Biochemist: The target is a bacterial YprB ribonuclease H-like domain-containing protein.

Its sequence is: MEAYLDIETTGLSPYQSELTVIGIHLVNGDSIPGLIQLVGKECTAENVMASLAGTDILYTYNGKGFDLPFIHRKLGIDLSRHFNHRDLMFDCWDKNLKGGLKKVECQLGISRELTEVNGYIAVQLWWSYINNFDTRALKTLLAYNREDVVNLKTLKDMLLNNCTY

The starting minibinder is: MREVKVEIDGRLIPLFKMEDDSVIRLIIFTDPQSGKSYAVIIFGDEVEMKPLSEFKRSRFFEIISRKR

A model of the two together, with the target as the first chain:
């Protein structure tokens, strides 16, 4: 089973910021794919490890530089010790595709529906949910995170399944 | 497009349903108003919601193990 992971946070530093969403897209051959989204207080080591149970390979974009160290600092687990981790940013570098995930998606023609949402707006959606009980803000944040992890699958397929050199 | 709504403490809370029925969703969250935690499984037109204390993760993995 393949897992694709992306996190949402209130900021870049795990010392000054919190996890808001952990998105885990699960793909297992011909079976219907799954998506697990852990929200706020439910971003726990137990929930992450249970969600990744049976994972053969864990894909991220810049997860070695951001997602995995953030999870390690906040939750006390090093996912790279538990799973075979492949950071697709390095596969992108091998093809001269540099920058953030959205930039690489544009270079490869991978489209998005939520073009108006970014990391800054995602933080604002989180606080609207927490402070004002704005459930539509949570819904939008979850859709943004879903798009990130589903696009990781598309990126992986483009980089690894159709690559000939 | 279609909204999926669940009831928490007498409130209807909309959760987006994507038109793509090829993805089965599990959302685990804490309602900030009540402080109660829930698990929601969404697939097609079906929604299963439970308090987190009553939720079995094996239920979600059972559903996604089905072949087409």
């Amino acid at each position: 089973m393949e897992a694709y992971l992306d996190i949402e946070t209130t900021g870049l530093s795990p010392y000054q910021s919190e996890l808001t969403v952990i998105g885990i897209h699960l793909v297992n051959g011909d079976s219907i794919p799954g998506l697990i989204q852990l929200v706020g207080k439910e971003c726990t080591a137990e929930n992450v490890m249970a969600s990744l149970a049976g994972t053969d390979i864990l894909y991220t974009y810049n997860g070695k530089g951001f997602d995995l160290p953030f999870i390690h600092r906040k939750l006390g687990i090093d996912l790279s010790r538990h799973f075979n981790h492949r950071d697709l940013m390095f596969d992108c570098w091998d093809k001269n595709l540099k920058g953030g995930l959205k930039k690489v998606e544009c270079q490869l023609g991978i489209s998005r529906e939520l073009t108006e949402v970014n990391g800054y707006i995602a933080v604002q959606l989180w606080w609207s949910y927490i402070n004002n009980f704005d459930t539509r803000a949570l819904k939008t944040l979850l859709a943004y995170n879903r798009e990130d992890v589903v696009n990781l699958k598309t990126l992986k397929d483009m980089l690894l399944n159709n690559c000939t050199y | 497009m279609r909204e999926v709504k669940v009831e928490i403490d007498g409130r209807l809370i909309p959760l987006f349903k994507m038109e793509d029925d090829s993805v089965i969703r599990l959302i685990i969250f804490t309602d900030p108003q009540s402080g109660k935690s829930y698990a929601v499984i969404i697939f097609g037109d079906e929604v299963e919601m439970k308090p987190l204390s009553e939720f079995k993760r094996s239920r979600f993995f059972e559903i996604i193990s089905r072949k087409r």

Structural biologist: Every structure and every effect on binding here is a computational prediction, not a measurement.

Biochemist: The first trial pairs binder mutations T30R and L52K. Do they enhance affinity, reduce it or leave it alone?

Structural biologist: They are predicted to be neutral, so the start remains the running best. Binder R30 keeps the backbone hydrogen bond to target Y129 but trades threonine's hydrogen bond with target E42 for packing against neighbouring K41. Binder K52 adds a salt bridge to that glutamate, so gain and loss may cancel.

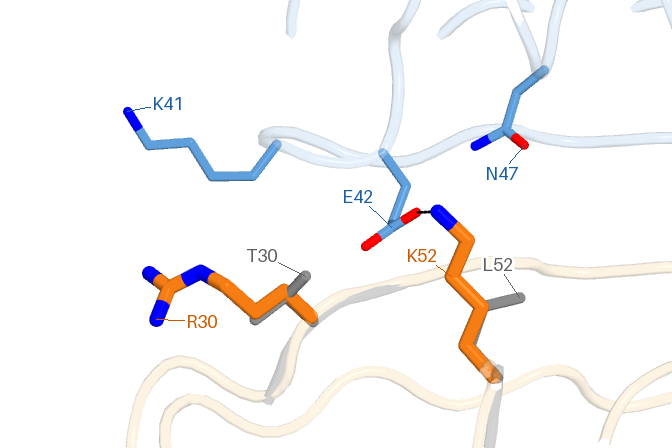
T30R and L52K near target K41, E42 and N47, with old side chains gray, new ones orange and target residues blue. In every panel, a dashed line is a polar contact in that particular model; the description keeps to bonds found in a majority of the models.

Biochemist: Would D20W outcompete the running best?

Structural biologist: Plausibly not; they are modelled as evenly matched, and it isn't kept. The binder loop loses its aspartate's salt bridge to target R146, and tryptophan finds no lasting partner. Binder E19 takes over the bridge, which may cushion the loss.

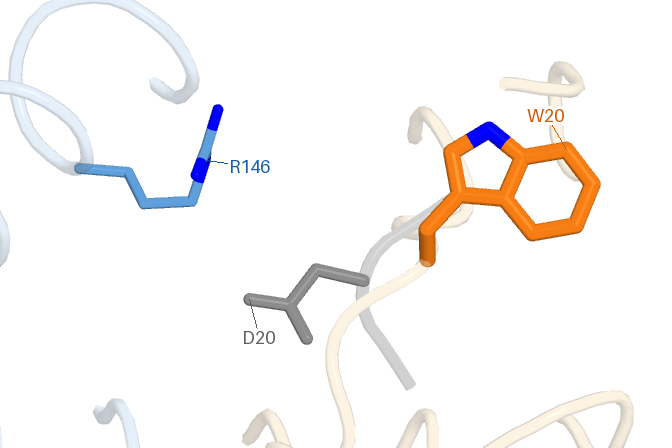
D20W with target R146.

Biochemist: Is L26I a stronger or weaker candidate?

Structural biologist: Weaker, by prediction. In the binder's third strand, either residue makes backbone hydrogen bonds with target L35 and Q37 and rests against I36. However, binder F61 loses contact with the target's own L26, so branching nearer the backbone may disturb the surrounding packing.

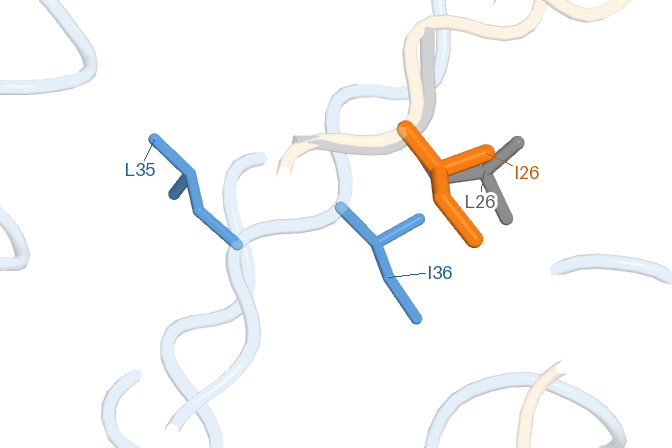
L26I with target L35 and I36.

Biochemist: Would P32V tighten or loosen the grip?

Structural biologist: It is predicted to loosen it greatly. This binder loop proline nestles against target Y129, I130 and F133, whereas the valine variant cannot be placed reliably. Valine is hydrophobic too, so proline's ring shape and backbone restraint probably matter.

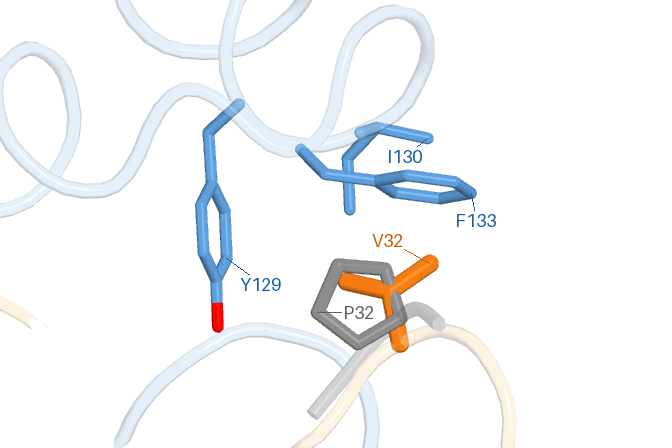
P32V laid onto the earlier pose, with target Y129, I130 and F133.

Biochemist: Briefly, what is the expected effect of I24E?

Structural biologist: It is expected to diminish binding sharply. Binder I24 touches target I32 and pairs its backbone with target P33 and L35. With glutamate, the binder docks differently and that pairing disappears. A charge is probably unwelcome on this nonpolar stretch.

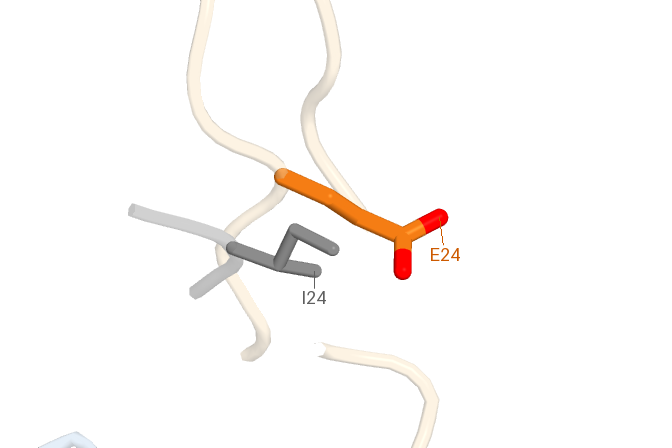
I24E, with the old binder laid onto the new pose.

Biochemist: Does D31L reduce binding?

Structural biologist: Yes, heavily, in the prediction. Binder D31 only grazes target Y129, and leucine, in a different docking arrangement, only grazes target R146. Those contacts don't explain the drop; perhaps aspartate helps shape the loop carrying binder P32.

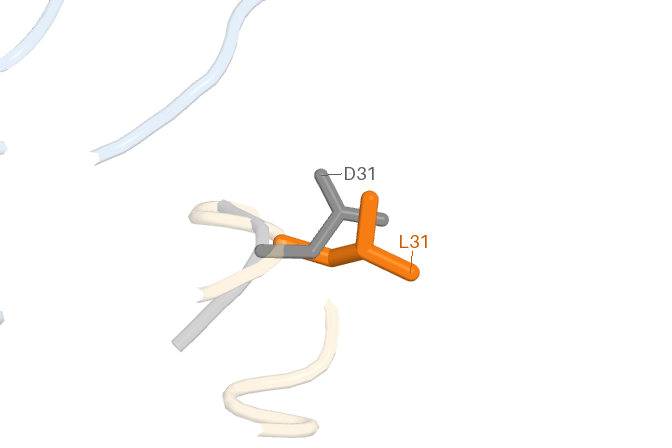
D31L, with the old binder laid onto the new pose.

Biochemist: How would you categorise L26W with R66Q?

Structural biologist: Affinity-reducing, as computed. Tryptophan preserves the strand pairing and the contact with target I36, but binder F61 again parts from target L26. Binder R66 merely brushed target S31 and I32, and glutamine holds no stable contact. The echo of L26I suggests leucine fits best, though these two mutations aren't separated.

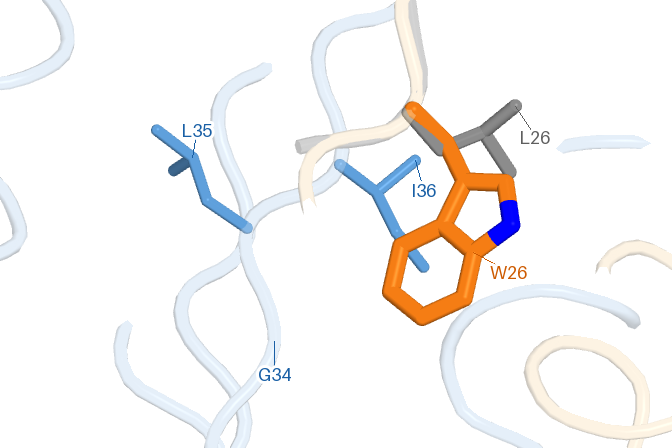
L26W with target G34, L35 and I36.

Biochemist: Would F16P outcompete the running best?

Structural biologist: Yes, it is predicted to, and it becomes the running best. Phenylalanine in the binder's second strand scarcely reached target K139; proline sits against both K139 and L142 on a target helix. Binder M1 and P14 also gain contacts with target A143 and T135, respectively. The compact ring may let the strand settle closer.

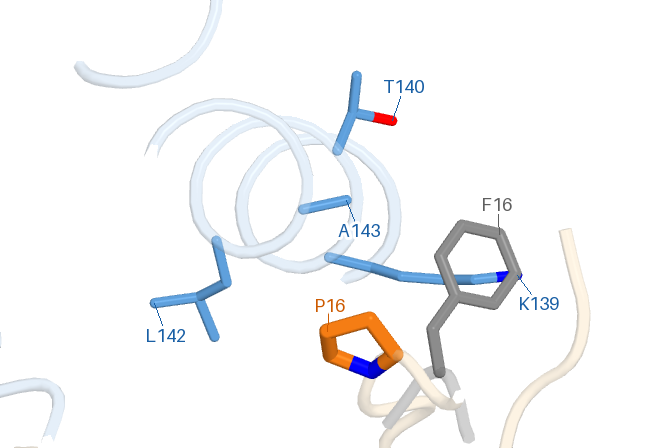
F16P with target K139, T140, L142 and A143.

Biochemist: On that background, does L26K with I64N make a stronger or weaker candidate?

Structural biologist: Far weaker, the prediction says. The binder shifts, and its K26 lies against target E42 instead of pairing with the target strand. Binder I64's contact with target L26 goes, as does packing by binder R57 and F60. Polar replacements probably suit this hydrophobic patch poorly, but either could be responsible.

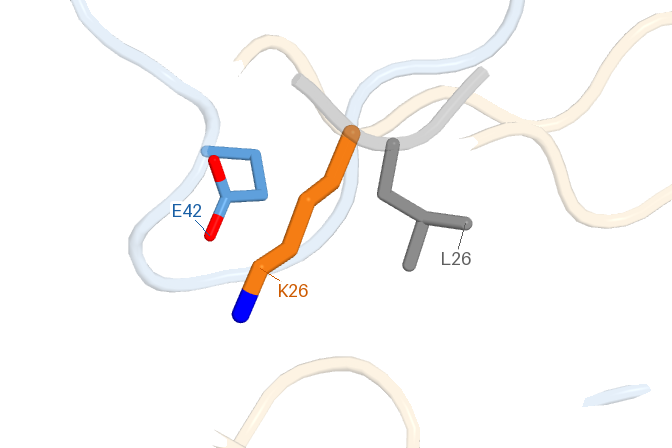
L26K with target E42, the old binder laid onto the new pose.

Biochemist: Would F60T tighten or loosen the hold?

Structural biologist: Loosen it, as modelled. From the binder's helix, phenylalanine covers target G34 and I36; threonine reaches only I36. Binder F61 also loses target L26 and S51. A broad ring seems suited to the space over a glycine, which has no side chain.

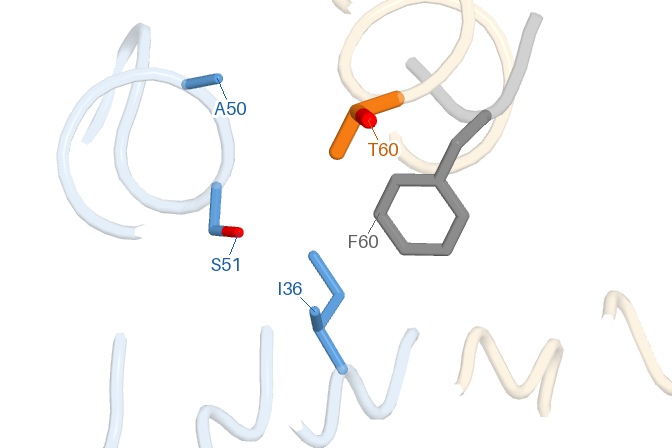
F60T with target I36, A50 and S51, the old binder laid onto the new pose.

Biochemist: What should I expect from P32W with I63K?

Structural biologist: Binding is expected to fall steeply. The binder docks another way, with its W32 against target H25, I32 and V150, away from proline's aromatic partners. Binder I63 had only skimmed target I32, and lysine makes no consistent contact. This fits a need for proline, although I63K may contribute.

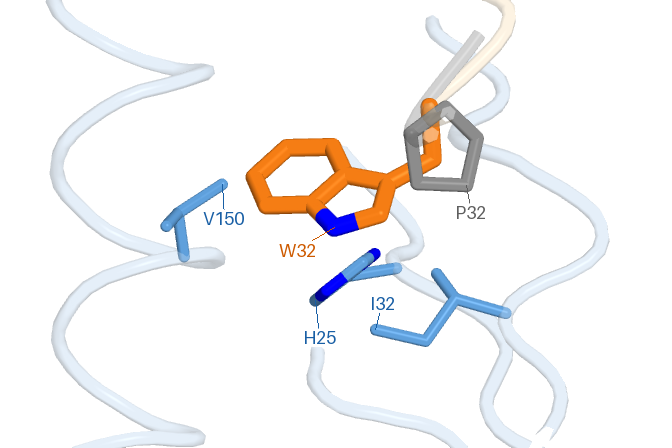
P32W with target H25, I32 and V150, the old binder laid onto the new pose.

Biochemist: Does I27W with R57D reduce binding?

Structural biologist: Yes, the computed loss is large, and no dependable binding arrangement emerges. Binder I27 had leaned on target L142, while binder R57 hydrogen-bonded to target N47 and lay against A50. Tryptophan may be too bulky, or aspartate too short and oppositely charged; the trial can't distinguish these.

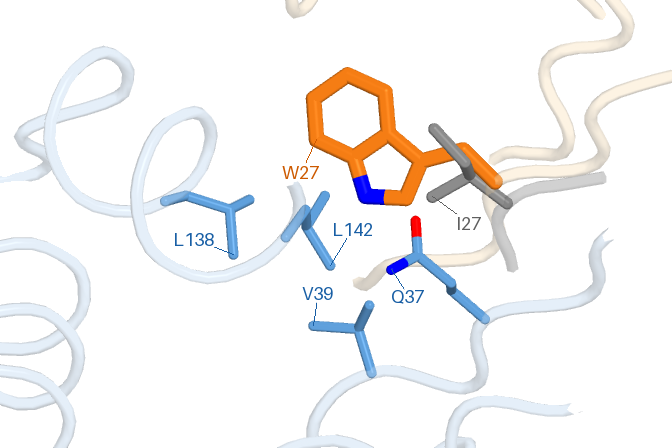
I27W with target Q37, V39, L138 and L142.

Biochemist: Is E3W with I64W enhancing, reducing or neutral?

Structural biologist: It strongly reduces predicted affinity. Binder W3 still touches target K139 but cannot make glutamate's salt bridges to target R136 and K139. Binder W64 spreads beyond target L26 onto M1, N28 and I32 through G34, while binder F60 loses target G34 and binder F61 loses target S51. Lost charge pairing, crowding or both may outweigh the added contact.

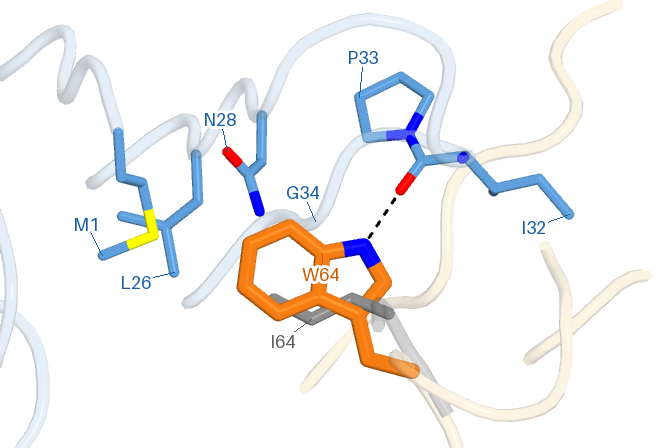
I64W with target M1, L26, N28, I32, P33 and G34.

Biochemist: Would P14V with R68T outcompete the running best?

Structural biologist: No, it is predicted to lose. Binder V14 keeps target T135 and K139, adding a backbone hydrogen bond to T135, but gives up target R136. Binder T68 retains target D30 and I32 but not P33. Thinner packing at either site could account for it.

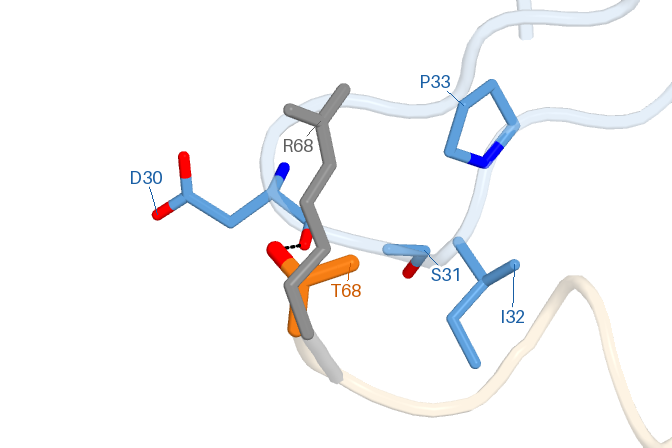
R68T with target D30, S31, I32 and P33.

Biochemist: Is I24A with R25Q a stronger or weaker candidate?

Structural biologist: Stronger, by prediction, so both join F16P in the running best. Binder A24 keeps the backbone pairing with target P33 and L35; it lets go of target I32, which binder F43 now meets. Binder Q25 still lies against target L35 without putting a positive charge beside target R146, as arginine did. Relieving that repulsion is a plausible reason, though neither mutation appears alone.

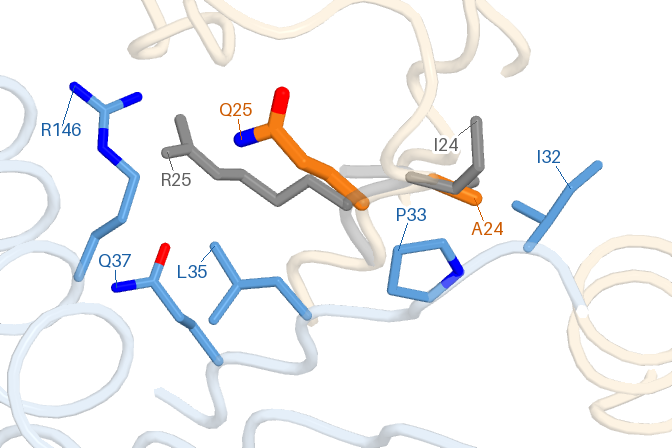
I24A and R25Q with target I32, P33, L35, Q37 and R146.

Biochemist: Would F61P tighten or loosen that design's grip?

Structural biologist: Loosen it, the modelling suggests. Phenylalanine's contacts with target L26 and S51 vanish, and binder R57 slips off target A50. Proline offers less hydrophobic surface and, lacking a backbone amide hydrogen, may also distort the binder's helix.

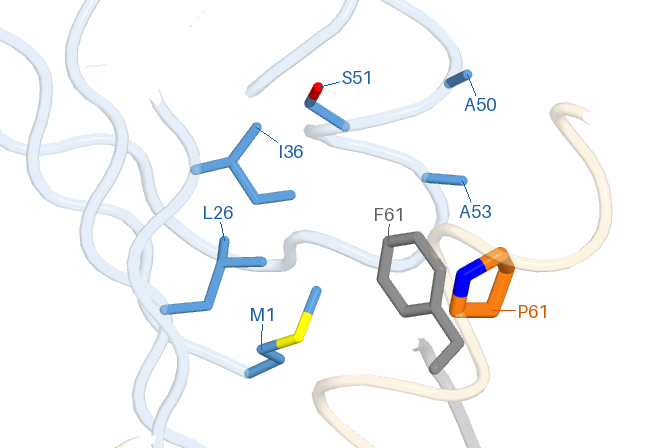
F61P with target M1, L26, I36, A50, S51 and A53.

Biochemist: Which design is best overall?

Structural biologist: The one carrying F16P, I24A and R25Q. It ranks far above the start, with a confidently predicted interface.

Its sequence is: MREVKVEIDGRLIPLPKMEDDSVAQLIIFTDPQSGKSYAVIIFGDEVEMKPLSEFKRSRFFEIISRKR

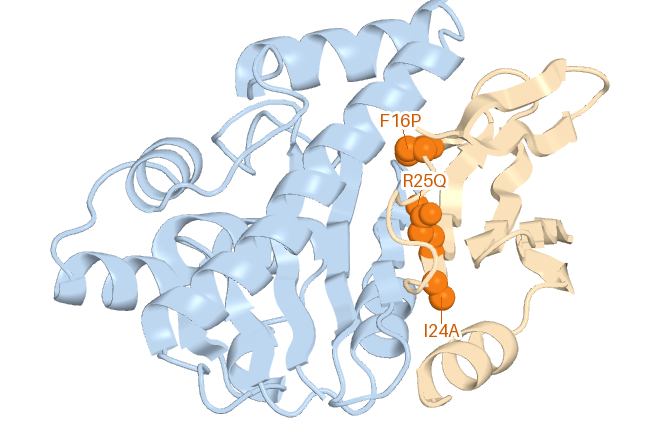
The final complex, target pale blue and binder pale orange, with the side chains from F16P, I24A and R25Q as orange spheres.

Biochemist: What does this target want from a binder?

Structural biologist: The predictions favor a strand whose positions 24, 26 and 28 pair backbone to backbone with target P33, L35, Q37 and V39. Along it, they prefer leucine at 26 and a nonpolar 24, where alanine suffices alongside neutral glutamine at 25. Around that strand, they favor binder P16 against target K139 and L142, binder P32 against target Y129, I130 and F133, and aromatic rings at binder 60 and 61. Paired mutations, less conclusively, support keeping binder E3 acidic, P14 as proline, R57 long and polar, and I27 and I64 hydrophobic but moderate in size.

They disfavor glutamate at binder 24, leucine in place of D31, proline at 61 and probably a positive charge beside target R146. Extra bulk is no shortcut either: no variant introducing tryptophan improves predicted binding.